The target was small ribosomal subunit protein bS20 from Synechococcus sp.

Target sequence: MANNKSSKKRVEIGERNRLQNKAYKSALRTLMKRCFTACSAYIEAPGDEAKTTLTTSLNAAFSKIDKAVKRGVMHRNAGAHQKSRLSIAVKRAIEPSVS

Starting nanobody (VHH), numbered sequentially: EVQLVESGGGLVQPGGSLRLSCAASGFISKFAELSWVRQAPGKGLEWVSYIILIVSSTNYADSVKGRFTISRDNSKNTLYLQMNSLRAEDTASYYCARSDILSNDYDVWGQGTLVTVSS

A model of the two together, with the target as the first chain:
């Protein structure tokens, strides 16, 4: 294994990224659970307040994903994947024509 | 402790159908994502389909869309993959896996079931 400056920098960056990723993953997991819970609640009882809760929770999760990508805590492709999961779930909750 | 056990694999001719089952034991959170992942001989892992349990939200890889259907028995901890119009390129070991709601990390894997599509 090379003992060069590039290898040392990668190790230090990796540890910092691991700690930041853990914190962001925990916060993002909470926001995603909130959004999926809002989707389930809308399916059970559609209405304007339930839709507002769902939209608000979706926006919060998207904002957190964007910040994670911007800070380098999450790769851009991983962020897009998570947004797709949220968007698909929200769309199907509001427009239930697919099972 | 959670365990996943796949079954239903076998030999089938092109154009045929198979239904795979994934029996889950133990507690699975309603926020969990269950996925089918396959590995063709000598190749890497290829994601096939997922279902997010709390809302039954499903998605498919483009290569199987329209031919494969993921579903779940609401009364059981059993996940299914209905595979229709099978092709030679669908030959693979098929795995059921549970993942974290937000990541690509699968923390529980089954042992796999082999599907061979041969003319």
């Amino acid at each position: 294994m090379a003992n060069n400056k590039s290898s040392k920098k990668r190790v230090e960056i990796g540890e910092r990224n691991r700690l930041q990723n853990k914190a962001y993953k925990s916060a993002l997991r909470t926001l995603m659970k909130r959004c999926f819970t809002a989707c389930s609640a809308y399916i059970e009882a559609p209405g304007d307040e339930a839709k507002t809760t769902l939209t608000t929770s979706l926006n919060a999760a998207f904002s957190k994903i964007d910040k994670a990508v911007k800070r380098g805590v999450m790769h851009r492709n991983a962020g897009a994947h998570q947004k797709s999961r949220l968007s698909i779930a929200v769309k199907r909750a509001i427009e239930p024509s697919v099972s | 402790e959670v365990q996943l056990v796949e079954s239903g694999g076998g030999l089938v001719q092109p154009g045929g159908s198979l239904r795979l089952s994934c029996a889950a034991s133990g507690f699975i959170s309603k926020f969990a994502e269950l996925s089918w992942v396959r590995q063709a001989p000598g190749k890497g892992l290829e994601w096939v389909s997922y279902i997010i349990l709390i809302v039954s939200s499903t998605n498919y890889a483009d290569s199987v869309k329209g031919r494969f259907t993921i579903s779940r028995d609401n009364s059981k901890n059993t996940l299914y993959l209905q595979m229709n119009s099978l092709r030679a390129e669908d030959t693979a070991s098929y795995y059921c896996a549970r993942s974290d709601i937000l990541s690509n990390d699968y923390d529980v894997w089954g042992q796999g079931t082999l599907v061979t599509v041969s003319s």

All structures and effects on binding were computed rather than measured.

The first variant, E33W/V55W/T58A, came out far behind the starting nanobody in the prediction. Originally, binder E33 formed a salt bridge with target R85, V55 lay against target C39 and S40, and T58 hydrogen-bonded to target R92. The variant could not be placed reliably, so lost charge and added bulk were only plausible causes.

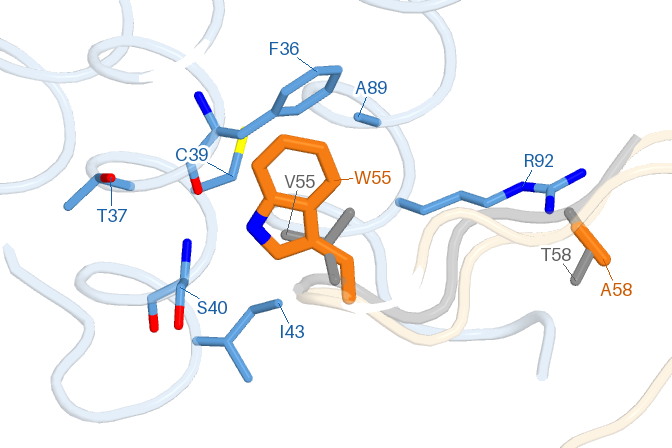
V55W/T58A overlaid on the earlier pose near target C39, S40 and R92, with old side chains gray, new ones orange and target residues blue. Only one of the repeated predictions is pictured each time, with dashes for its possible hydrogen bonds; only those that persist from model to model count as bonds in the text.

F31W/S57A/D100E came out ahead in the prediction and became the running best. In CDR2, A57 exchanged serine's contact with target A89 for I88 and R92, while binder V55 gained target I43, A89 and a backbone hydrogen bond to R92. In CDR1, W31 kept target K33 but lost F36, and in CDR3, E100 lacked aspartate's salt bridge to target R29. Better seating of CDR2 may have outweighed these losses, although no mutation was tested alone.

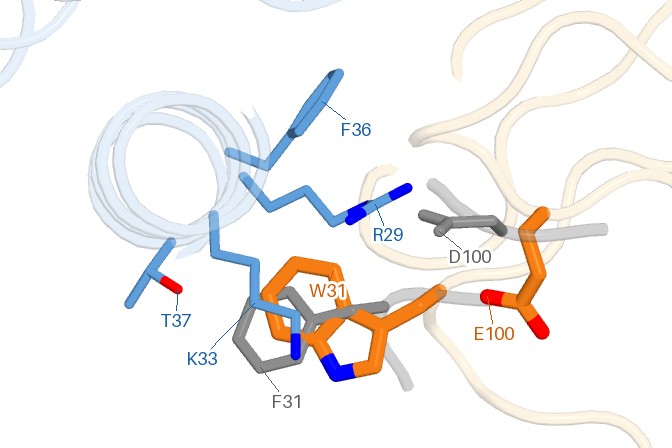
F31W/D100E with target R29, K33 and F36.

With W31F/A57V/I101L, the prediction fell far behind the running best. F31 recovered target F36, V57 added target A89, and L101 spread across target R29, M32, K33 and F36. However, backbone hydrogen bonds disappeared between binder V55 and target R92, and between binder positions 101 and 103 and target R85. Broader nonpolar contact apparently did not compensate for them.

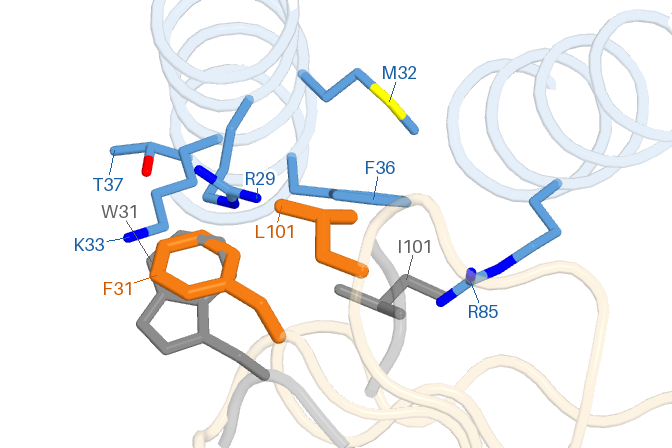
W31F/I101L with target M32, K33, F36 and R85.

I52V/I54V/S99D also finished far behind. Both valines still touched target F36, but V52 no longer reached target R85, and binder V55 lost target C39 and S40. D99 only grazed target H81, Q82 and R85, forming no salt bridge. Shorter side chains may have loosened CDR2, or the unpaired charge may have been costly.

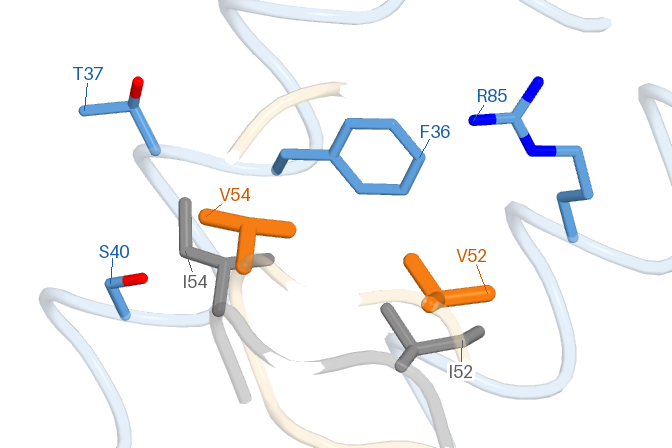
I52V/I54V beside target F36, S40 and R85.

The prediction put V55E/N59S far behind the running best. Binder V55 had sat among target C39, S40, I43 and A89, and N59 against target I88. No dependable pose emerged, but this largely nonpolar patch would be expected to suit a carboxylate poorly.

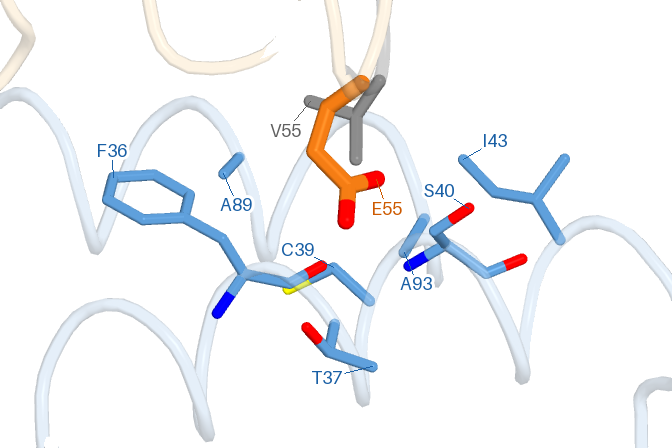
V55E superimposed on the earlier pose among target C39, I43 and A89.

V55G/S56Q likewise came out far behind and yielded no trustworthy pose. Binder S56 had only brushed target R92, whereas glycine at 55 removed a well-packed side chain and allowed more backbone flexibility. V55G was therefore the likelier, though unproven, cause.

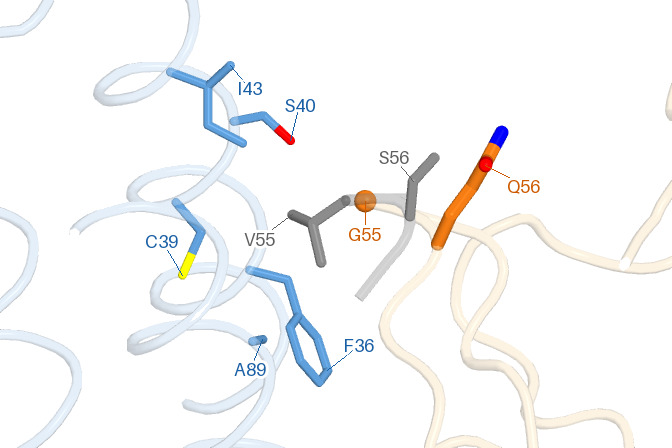
V55G/S56Q near target C39, S40 and I43.

A57V/I101E trailed by a wide margin in the prediction. Binder I101 had rested on target F36 and made a backbone hydrogen bond to R85; E101 instead formed a salt bridge with target K33. V57 again added target A89, while binder V55 lost target C39, S40 and I43. The new ion pair seemed a poor exchange for hydrophobic packing.

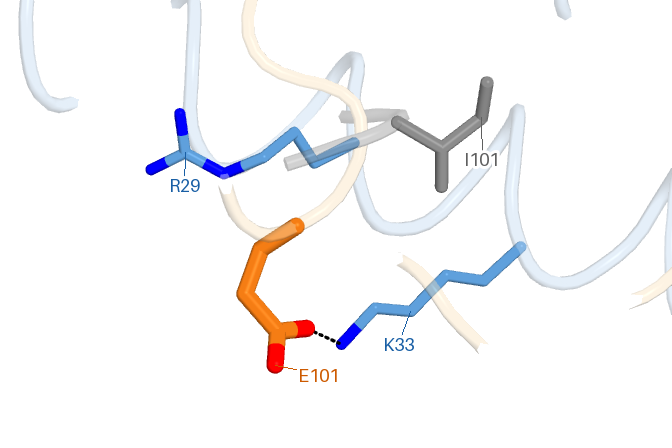
I101E beside target R29 and K33, with the old binder overlaid on the new pose.

L102F/Y106P moved ahead in the prediction, and both mutations were carried forward. F102 kept leucine's contacts with target R29 and M32, adding K33 and a backbone hydrogen bond to Q82, while binder V55 gained packing against target R92. An aromatic ring plausibly suited methionine and the aliphatic stems of the basic residues. Neither Y106 nor P106 contacted the target consistently, although proline could have helped by restraining CDR3.

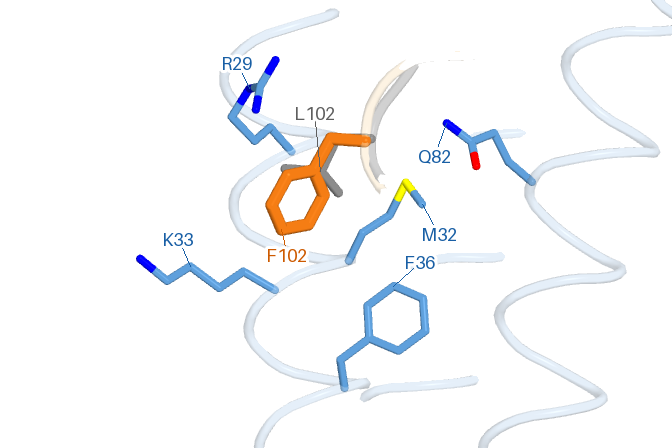
L102F among target R29, M32, K33 and Q82.

Against this new running best, V55T/S99D/S103D came out far behind, with no reliable placement. Threonine preserved valine's shape but brought a hydroxyl to the position facing target I43 and A89. The aspartates replaced serines near target R85, of which S103 had made a backbone hydrogen bond. The cost of desolvating any of these new polar groups might have contributed.

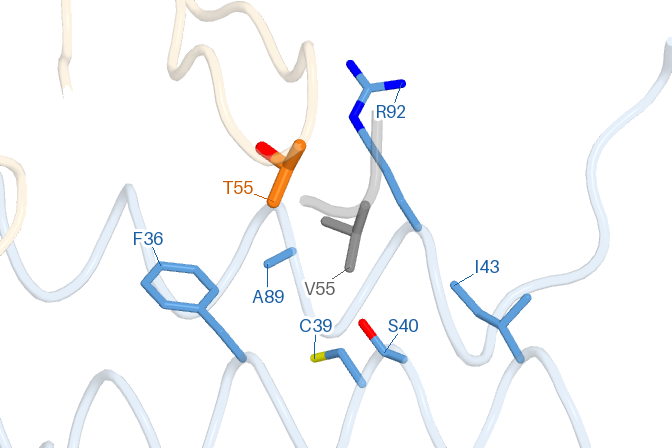
V55T with target C39, I43, A89 and R92.

I54F/S103A fell behind in the prediction. F54 added target C39 to isoleucine's contacts with F36 and S40, and A103 retained the backbone hydrogen bond to target R85. Yet binder V55 lost target C39, and binder I52 lost target F36, suggesting that the larger ring displaced its neighbours.

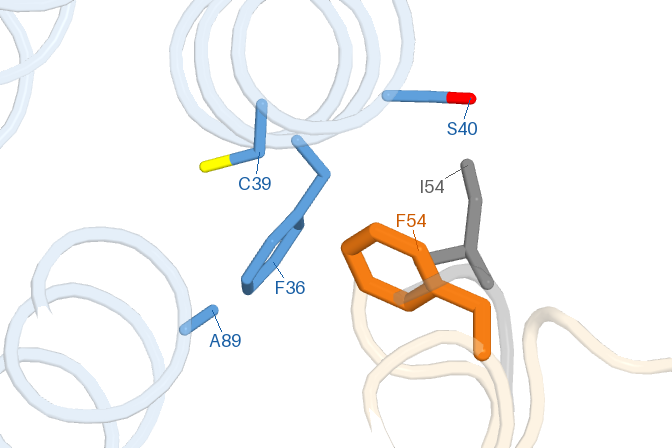
I54F beside target F36, C39 and S40.

A large predicted gap left V55Y/A57M/N104Y behind the running best. Y55 touched only target F36 and A89, abandoning most of valine's contacts, while M57 kept target I88 and R92. Y104 extended beyond target A78 to K25, M74 and Q82. Binder I52 and I54 both lost target F36, consistent with CDR2 being unable to accommodate the extra bulk.

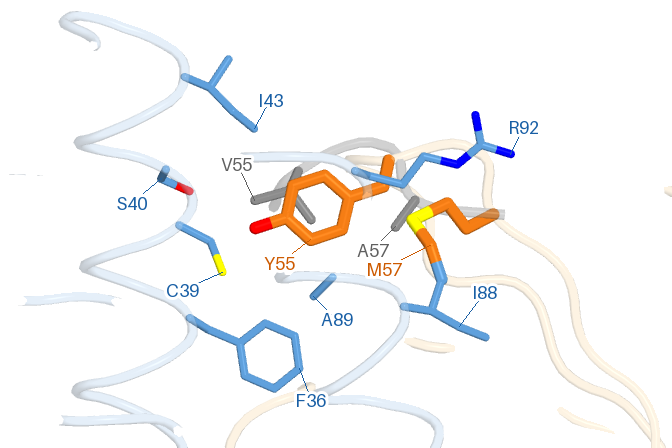
V55Y/A57M with target F36, I88, A89 and R92.

S99A/I101L/F102L came out behind. A99, like serine, scarcely reached target R85, and L101 kept isoleucine's contacts while adding a backbone hydrogen bond to target Q82. L102 lost target K33, and binder V55 lost its packing on target R92. Because P106 remained, the result supported a contribution from the F102 ring without isolating it.

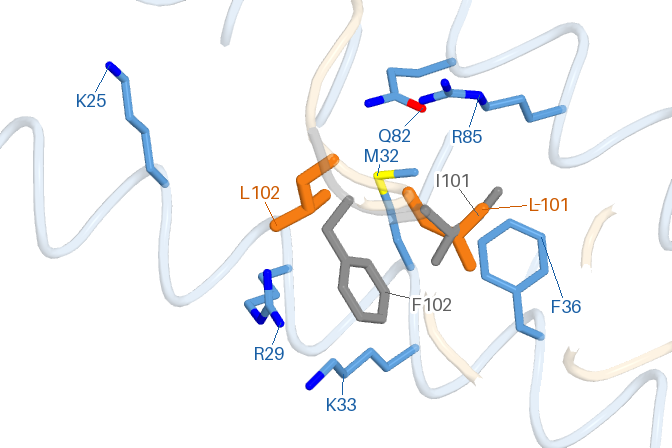
I101L/F102L near target M32, K33, F36 and Q82.

I52H/I54P/V55L landed far behind in the prediction, and its binding mode was unresolved. The original CDR2 residues had together covered a target surface including F36, S40, I43 and R85. Histidine's polarity, proline's backbone constraint or leucine's different branching could each have disturbed that fit.

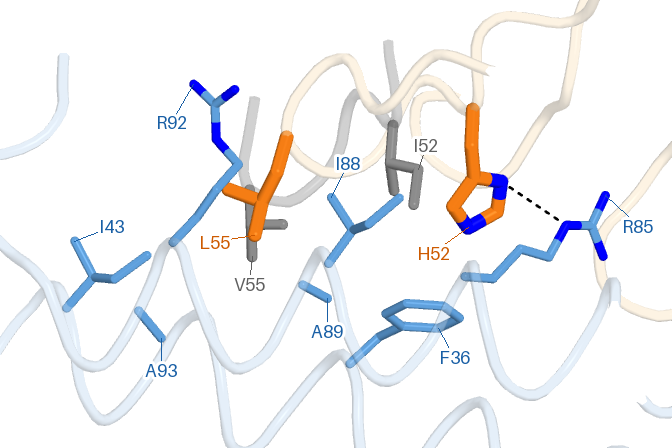
I52H/V55L with target F36, I43 and R85.

The prediction also placed I52Q/S56P/I101R far behind, without settling on a pose. Both binder isoleucines had contacted target F36 and R85. Their replacements probably suited the phenyl ring less well, arginine may have been repelled by the basic surroundings, and P56 could have distorted CDR2.

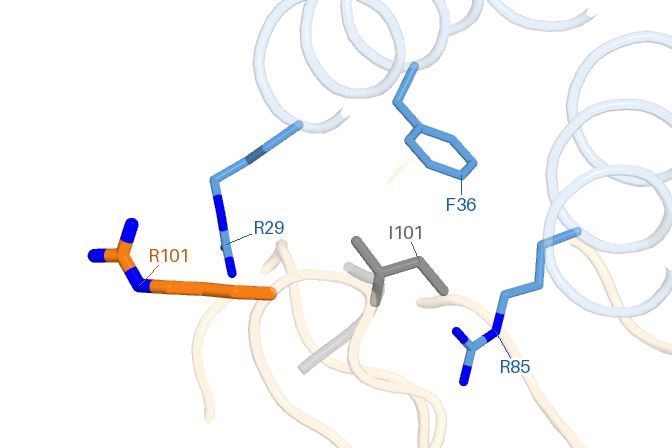
I101R overlaid on the earlier pose beside target R29, F36 and R85.

S56Y/I101M/S103G ended far behind the running best. Y56 remained marginal to target R92, and M101 reproduced isoleucine's contacts. G103 lost the backbone hydrogen bond to target R85, and binder V55 its packing on target R92. These modest changes did not fully explain so large a drop, although glycine may have loosened CDR3.

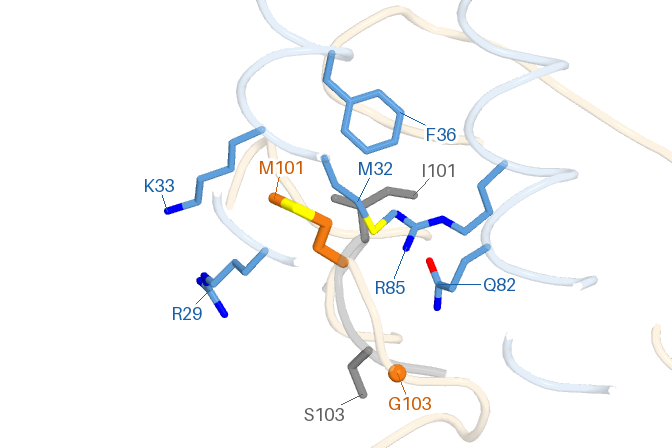
I101M/S103G with target F36, Q82 and R85.

F102H/N104D came out far behind in the prediction. H102 hydrogen-bonded to target R29 but lost M32 and K33, which binder I101 now touched. D104 traded contact with target A78 for a hydrogen bond to Q82. The added polar interactions apparently could not replace the original packing.

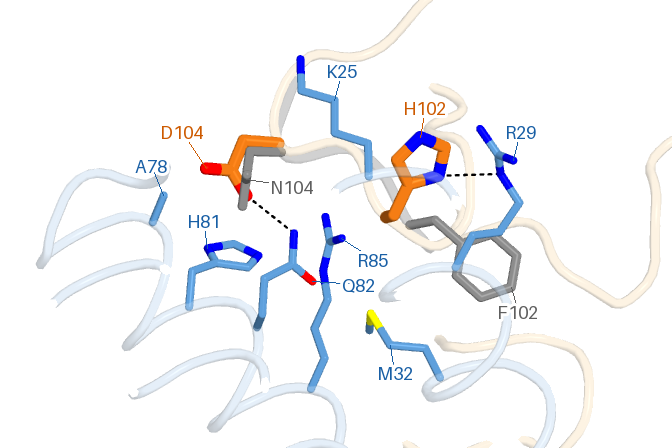
F102H/N104D near target R29, M32, A78 and Q82.

The best design overall carried F31W/S57A/D100E/L102F/Y106P and came out far ahead of the starting nanobody, with a confidently predicted interface.

Final sequence: EVQLVESGGGLVQPGGSLRLSCAASGFISKWAELSWVRQAPGKGLEWVSYIILIVSATNYADSVKGRFTISRDNSKNTLYLQMNSLRAEDTASYYCARSEIFSNDPDVWGQGTLVTVSS

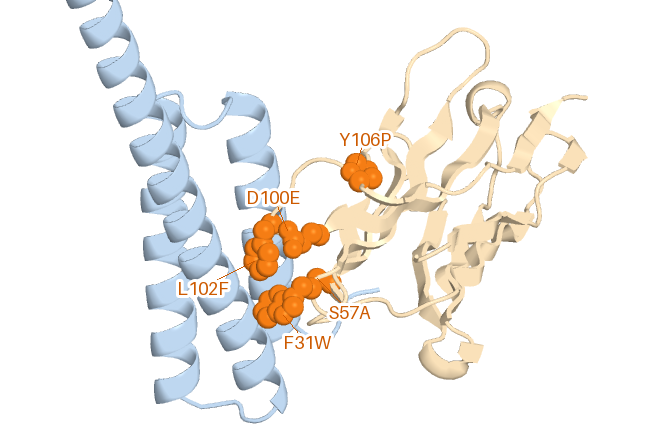
The final complex, with the target pale blue, the binder pale orange and mutated side chains as orange spheres.

Taken together, the predictions favored closely fitted nonpolar side chains against the target's helices, supported by backbone hydrogen bonds. In CDR2, this meant I52 and I54 on target F36, a small A57 against target I88 and R92, and V55 among target C39, S40, I43, A89 and R92. In CDR3, it meant I101 on target F36 and aromatic F102 across target R29, M32 and K33. Backbone hydrogen bonds joined binder V55 to target R92, and binder residues 101 to 103 to target Q82 and R85. In the final model, binder W31 lay on target K33 and F36, and acidic E33 and E100 paired with target R85 and R29, respectively, although the latter bridge had been absent when E100 was introduced.

The predictions disfavored every variant that replaced V55, whether with a larger, smaller, polar or charged residue. They also went against variants with resized side chains at 52 and 54, charge at 99 or 101, histidine at 102 or glycine at 103. Because mutations were always combined, these positional preferences remained inferences, but new contacts were generally not favored when they came at the expense of the packing around binder V55.